# A nanobody against a bacterial VOC domain-containing protein

The starting design is a 122-residue nanobody that meets its target, a bacterial VOC domain-containing protein, with all three CDR loops and part of its framework.

Target: MKNAINWFEIPATDYERAKKFYNAMLGIEIADMPMPEGQYGMFPYDNDNNGVGGGLVEMEGVKPSAEGITIYLNGGDDLSAPLGRVGAAGGKVIMPKTDIGENGFMAQFLDTEGNRVALHSWN

Starting design: QVQLQESGGGLVQPGGSLRLSCAASGFTLSRYNMSWVRQAPGEGREWVSYIMPNIGKTYYARSVKGRFTIARDNVKNTLYLLMDSLKSDDTAVYYCARMMPTGNSEDVFDHWGQGTQVTVSS

In silico complex, binder last:
């Protein structure tokens, strides 16, 4: 098994607010997808080299939470960069950049929707 | 180079069935979000269905849900649209399209086939 996950989804109660947050925090452009109901946006990923992507989802029955599963987003070379943008983008840092030994660094934040999300980087 | 070639359109009676095919080359179809989009004469393009990369989750427009099935064959690198219980409203040119989000909120489709005509008439 190459990857433990094939796809992730982050719930939102306000899709446009969440999209603005993740675009600003990660320095990316989430792309809107057609949907019969609700809203769905795709995080960019490397399609041709087996990258793992995910969605930002506003849909009935899908609710943000600070409890439960934790997604560790790719913090790039150094998670300090995206983490440093969390506050200005409208979120809240809840665990600062933390050295986890030979496994690199981690941090945690609350997004604009109330999800608890993590970042990981090797530097 | 990315190419998409649709086939399988034709004339069919109301209540009939049709299977559209879209042969893809120049990329691995299962790694992309793939869609069927249709355009009736004098109308704008209407999204019909798409299938997500990898996991293969499918979504349908309300107008076709329960009647149409999107599928892919990863060995043949081919996308399908199985169309059942066809109505006159389904008359359109059907396009296979690859979705490659660029962050631009206006259009997520980066490659289109030439289209195949489906005509439903009594």
């Amino acid at each position: 098994m190459k990857n433990a996950i094939n796809w992730f989804e982050i719930p939102a109660t306000d899709y446009e607010r969440a999209k603005k947050f993740y675009n600003a925090m990660l320095g990316i452009e989430i792309a809107d997808m057609p949907m019969p109901e609700g809203q769905y946006g795709m995080f960019p990923y490397d399609n041709d080299n087996n990258g793992v992507g995910g969605g930002l989802v506003e849909m009935e029955g899908v609710k943000p939470s600070a409890e439960g599963i934790t997604i560790y987003l790719n913090g790039g070379d150094d998670l300090s960069a995206p983490l440093g943008r969390v506050g200005a983008a409208g979120g809240k840092v809840i665990m600062p950049k933390t050295d986890i030994g030979e496994n690199g660094f981690m941090a945690q934040f609350l997004d604009t929707e109330g999800n608890r999300v993590a970042l990981h980087s090797w530097n | 180079q990315v190419q998409l070639q649709e086939s399988g359109g034709g004339l069919v009676q109301p209540g009939g069935s049709l299977r559209l095919s879209c042969a893809a080359s120049g990329f691995t179809l299962s790694r992309y979000n793939m869609s069927w989009v249709r355009q009736a004469p004098g109308e704008g393009r209407e999204w019909v269905s798409y299938i997500m990369p990898n996991i293969g989750k499918t979504y349908y427009a309300r107008s076709v849900k329960g009647r149409f099935t999107i599928a892919r064959d990863n060995v043949k690198n081919t996308l399908y649209l199985l169309m059942d219980s066809l109505k006159s409203d389904d008359t359109a040119v059907y396009y296979c399209a690859r979705m490659m989000p660029t962050g631009n909120s206006e259009d997520v489709f980066d490659h289109w086939g030439q289209g195949t005509q489906v005509t439903v008439s009594s």

Numbering runs sequentially along each chain, and residues belong to the binder unless marked as the target's. Every structure and binding outcome here is computed, and none is measured.

In CDR1, R31 and Y32 hydrogen-bond to the polar target loop around N47 and D48. In CDR2, M52, P53 and I55 gather around target W7. N33, Y50, Y59, M99 and P101, with framework W47 and R62, cover a largely hydrophobic patch formed by target M33 to P36 and M42.

## CDR1 and CDR3 near the polar loop and hydrophobic patch

In trial 1, R31K/M99G makes for a far worse predicted binder than the start. R31 had hydrogen-bonded to target N47, D48 and N50, while M99 lay against target M33 and P34. The variant cannot be placed reliably. Glycine may leave a hole over the hydrophobic patch, but this trial cannot separate the swaps.

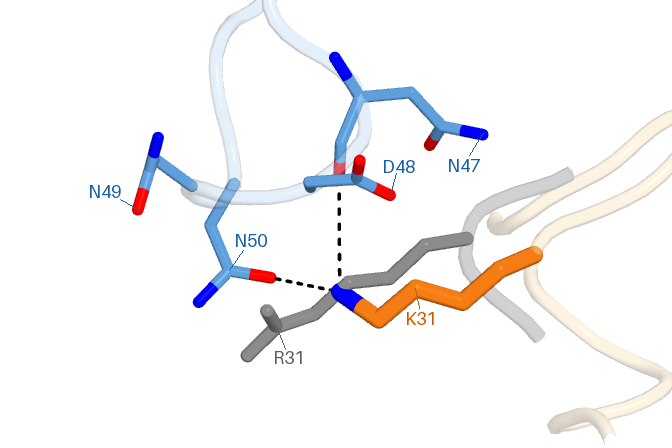
R31K beside target N47, D48 and N50, with the old side chain gray, the new one orange and target residues blue. Dashes in these pictures mark polar contacts in a single prediction; the text goes by what most predictions agree on, which may be fewer bonds.

In trial 2, R31E/G103L sharply reduces predicted binding, again leaving no trustworthy pose. Glutamate would bring a negative charge near target D48, and leucine adds bulk where G103 only grazed target E29 to A31. Either could be responsible.

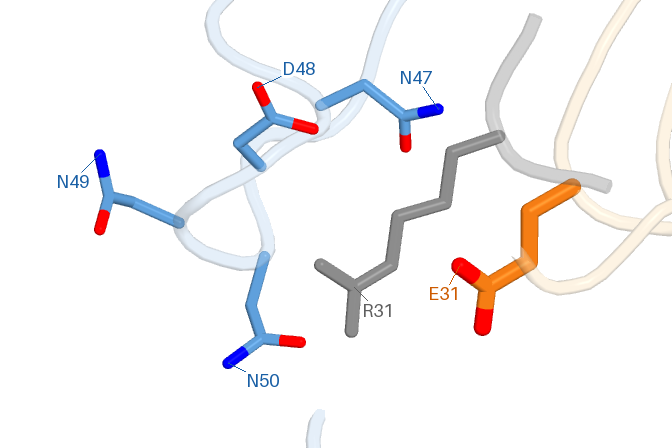
R31E with target residues N47 to N50.

In trial 3, P101R/V108T is expected to associate about as readily as the start, which stays the best design so far. P101 rested on target M42, whereas R101 only brushes target Y45 to N47. Position 108 makes little contact before or after, and M99 loses target P34. Proline's packing here seems dispensable.

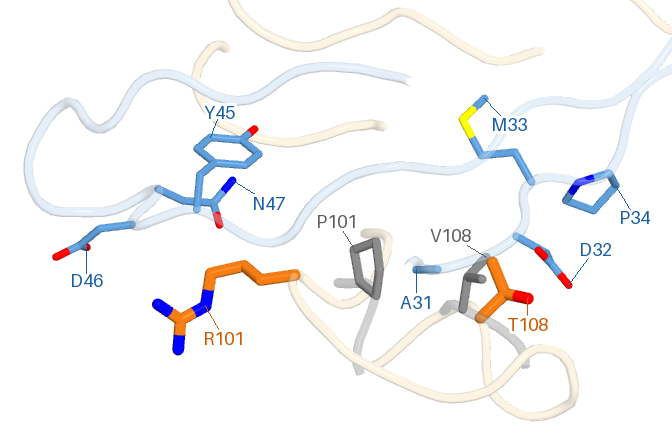
P101R/V108T with target A31 to P34 and Y45 to N47.

## Around target W7 and the neighbouring loops

In trial 4, P53R/G103N gives a much poorer binder in the model, with no dependable pose. P53 sat against target W7, and a long, charged arginine may fit badly beside that ring. Losing glycine's flexibility at 103, at the edge of the interface, could also matter.

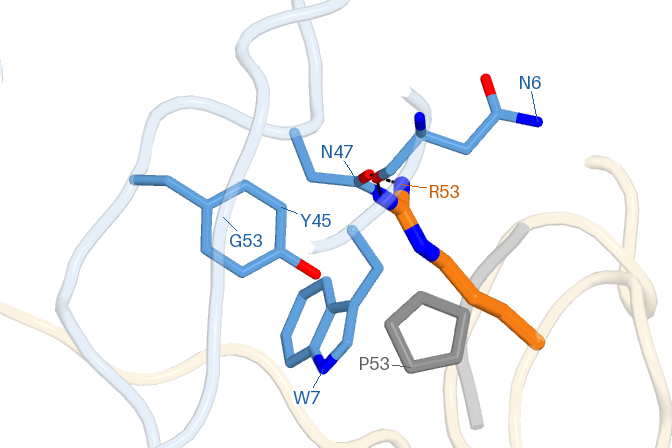
P53R near target N6, W7 and Y45.

In trial 5, N54R/M100K improves predicted binding, and both swaps are carried forward. N54 scarcely reached target N6, but R54 hydrogen-bonds to target N6 and N50, including the latter's backbone, while R31 gives up its bond to target N50. M100 skimmed target N47, and K100 has no lasting contact. Arginine's reach suits this polar edge, though the gain cannot be assigned to either swap alone.

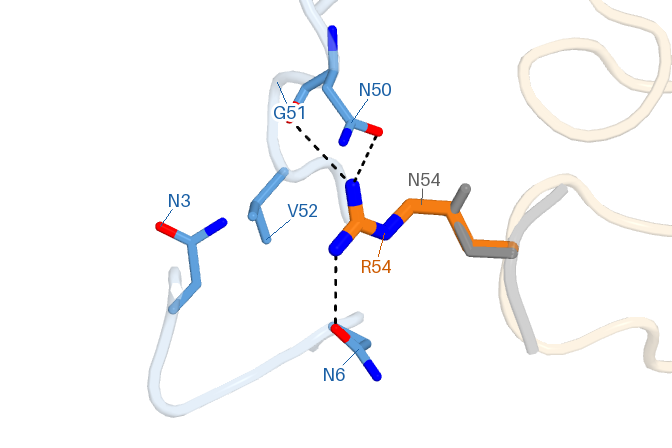
N54R with target N6, N50, G51 and V52.

In trial 6, R31M/Y50F is predicted to associate less readily than the best design so far. M31 keeps the main-chain bonds to target Y45 and N47 but loses arginine's bond to the backbone of target D48. F50 still covers target M33 and P34 and adds target M35, but lacks the hydroxyl that bonded to the backbone of target P34. Either missing bond might explain the drop.

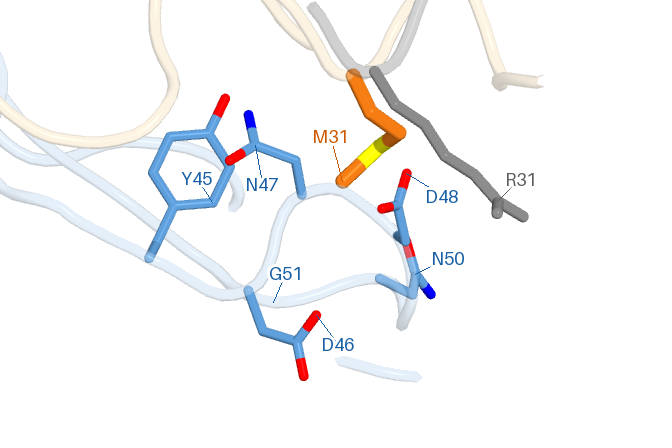
R31M beside target Y45, N47, D48 and N50.

In trial 7, P53I/I55F makes for a far weaker predicted binder that cannot be positioned with confidence. Both original residues leaned on target W7, and P53 also on target M42. The replacements are hydrophobic too, so crowding or an altered CDR2 shape is a plausible cause.

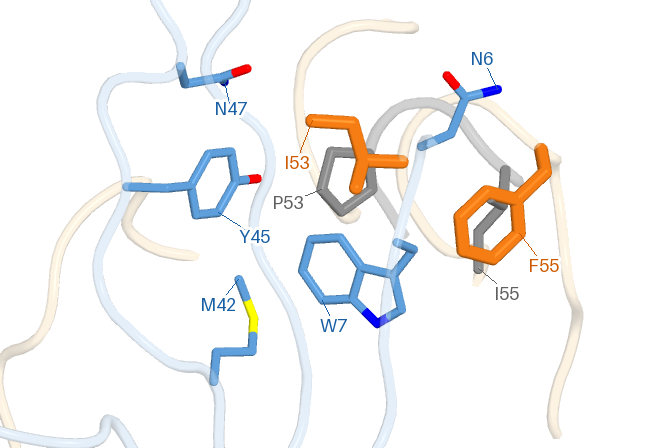
P53I/I55F near target N6, W7 and M42.

## The patch around target M33 and P34

In trial 8, N33F/Y50W strengthens computed binding and becomes the best design so far. F33 keeps asparagine's contacts with target M33 and M42 and adds target W7. W50 retains tyrosine's packing and its bond to the backbone of target P34, while extending to target M35 and Y40. The larger aromatic surfaces probably cover this patch more fully, although R54 loses its bond to target N6 and I55 leaves target W7.

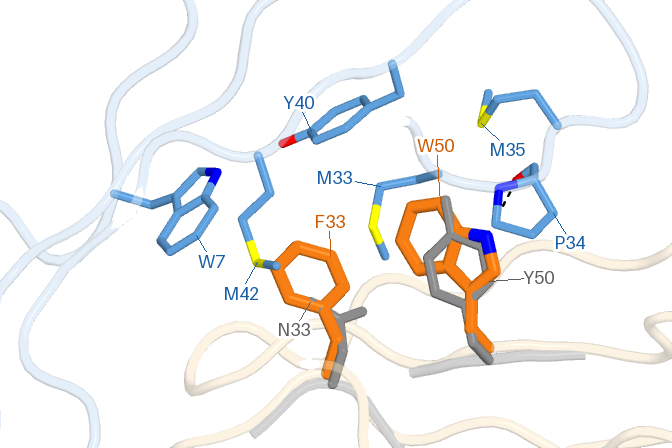
N33F/Y50W with target W7, M33 to M35, Y40 and M42.

In trial 9, W50Y/M99L is expected to bind less readily and is set aside. Tyrosine keeps the backbone hydrogen bond but no longer packs against target P34 or Y40. Leucine holds target M33 without methionine's contact with target P34. Thinner coverage of that proline may be the cost.

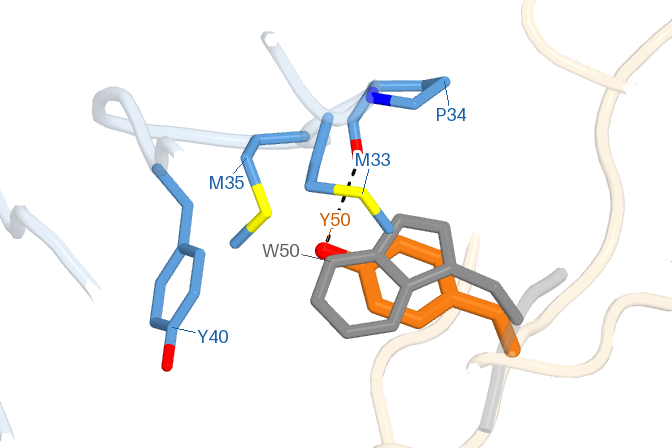
W50Y beside target M33, P34, M35 and Y40.

In trial 10, M99V/V108L yields a better predicted binder, and both swaps are kept. V99 stays on target M33 and trades target P34 for target M42. Position 108 moves from target A31 onto target M33 and P34, so the pair appears to share out the patch. S105 also gains hydrogen bonds to target D32, and I55 returns to target W7, while P101 leaves target M42.

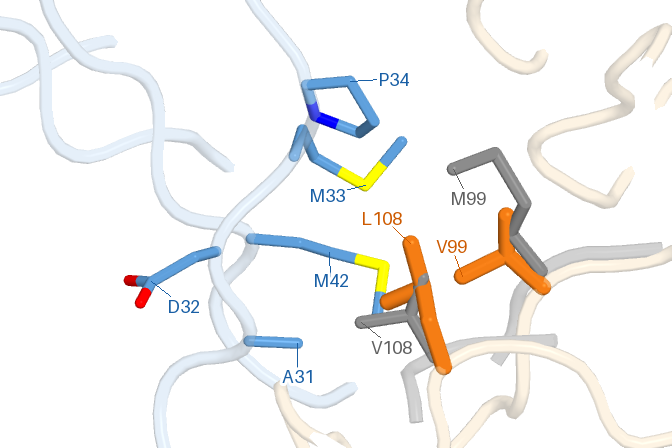
M99V/V108L with target A31 to P34 and M42.

## CDR2 and the rim of the interface

In trial 11, R54N/N104S does essentially nothing to predicted binding, so the best design so far stands. R54 lay against target N6, N50 and V52 and bonded to target N50 and G51. N54 instead bonds to the backbone of target N6, and R31 regains target N50, perhaps compensating. Position 104 remains marginal near target E29 and A31. Arginine's wider network thus appears replaceable.

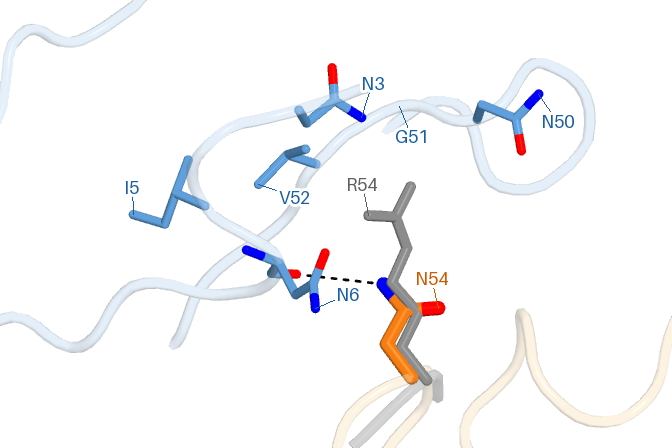
R54N near target N6, N50, G51 and V52.

In trial 12, W50S/G103S associates far less readily in the model. Serine at 50 makes no stable contact, giving up tryptophan's hold on target M33 to M35 and Y40. S103 settles against target A31, which glycine only grazed, but V99 loses target M42 and S105 loses its bond to the backbone of target D32. Removing the large ring is the likelier cause, though it is not isolated.

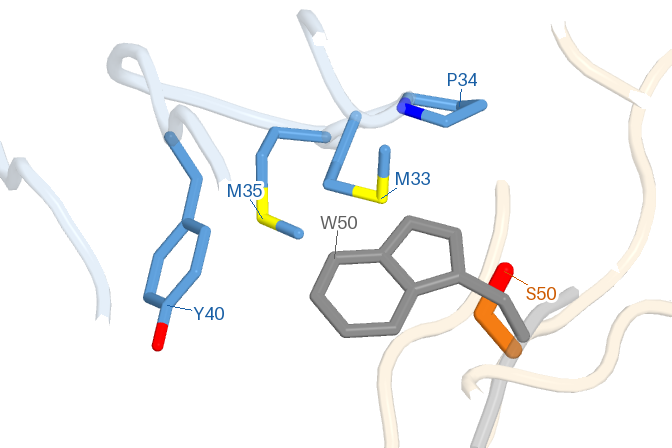
W50S with target M33, P34, M35 and Y40.

In trial 13, W50V/S105A makes for a much worse predicted binder. V50 reaches only target P36, and alanine lacks the hydroxyl with which S105 engaged target D32. The pose shifts: R31 gains a salt bridge to target D48 but loses two hydrogen bonds to that loop. A small hydrophobic residue seems a poor substitute for tryptophan, though the serine may matter as well.

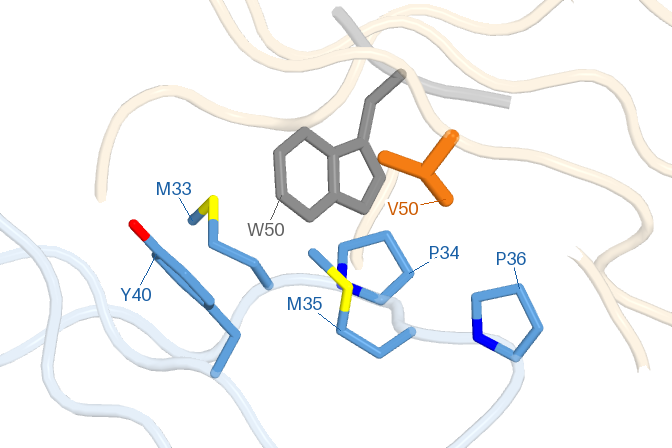
W50V beside target M33 to P36 and Y40.

In trial 14, W50Y/R54N lowers computed binding. Y50 touches target M33 and P34 but loses target M35, target Y40 and the backbone hydrogen bond. N54 again bonds to target N6 as R31 recovers target N50. Because R54N is tolerated in trial 11, the loss probably comes from position 50.

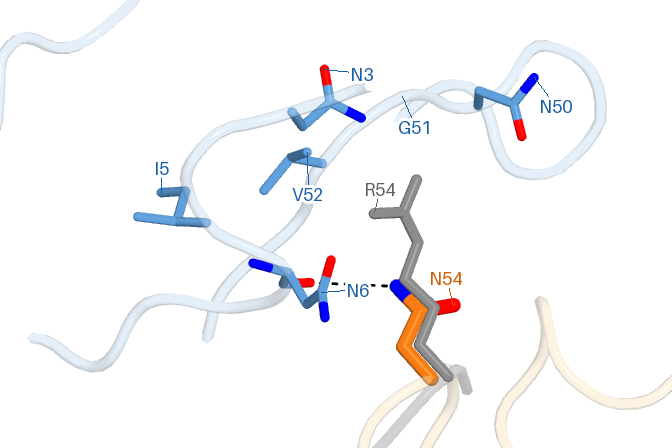
R54N with target N3, I5, N6 and N50 to V52.

In trial 15, R31K/Y59T is predicted to associate about as readily as the best design so far and is not adopted. Lysine preserves arginine's hydrogen bonds to target Y45, N47 and D48. T59 keeps target M35 and exchanges target M59 for target P36. W50 loses target Y40, and R54 a bond to target N50, without evident cost. Lysine's tolerance here points to M99G as the likelier problem in trial 1.

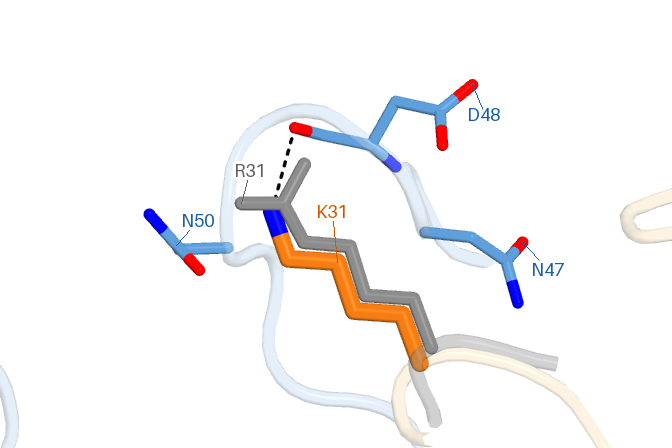
R31K beside target N47, D48 and N50.

## The whole interface

The best design overall comes from trial 10. It carries N33F/Y50W/N54R/M99V/M100K/V108L, has a confidently modelled interface and is predicted to bind far better than the start.

Final design: QVQLQESGGGLVQPGGSLRLSCAASGFTLSRYFMSWVRQAPGEGREWVSWIMPRIGKTYYARSVKGRFTIARDNVKNTLYLLMDSLKSDDTAVYYCARVKPTGNSEDLFDHWGQGTQVTVSS

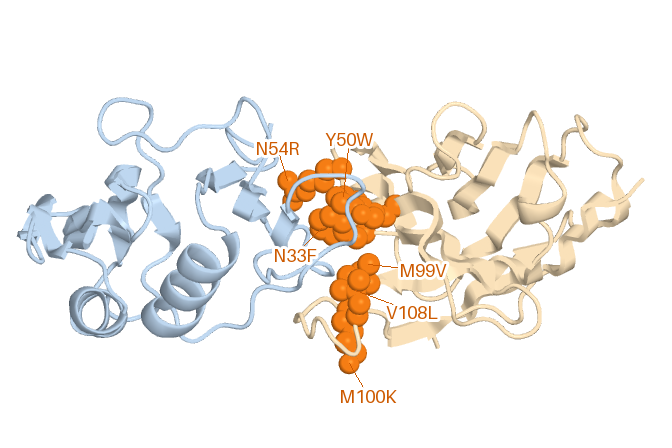
The final complex, with the target pale blue, the binder pale orange and side chains that differ from the start as orange spheres.

The predictions favor broad hydrophobic coverage of target M33 to M35, Y40 and M42. The clearest preference is tryptophan at 50, which combines a wide ring with a hydrogen-bond donor. Phenylalanine at 33, valine at 99 and leucine at 108 complete that surface, although paired swaps leave their individual shares uncertain.

Around this core, the favored designs keep P53 and I55 against target W7, a long donor such as arginine or lysine at 31, and serine at 105 beside target D32. Positions 54, 59, 101 and 104 appear more tolerant. The predictions argue against small side chains at 50, glycine at 99, glutamate at 31 and added bulk at 53 and 55. Replacing G103 also calls for caution, since every variant that does so fares far worse in the model, though always alongside another suspect swap.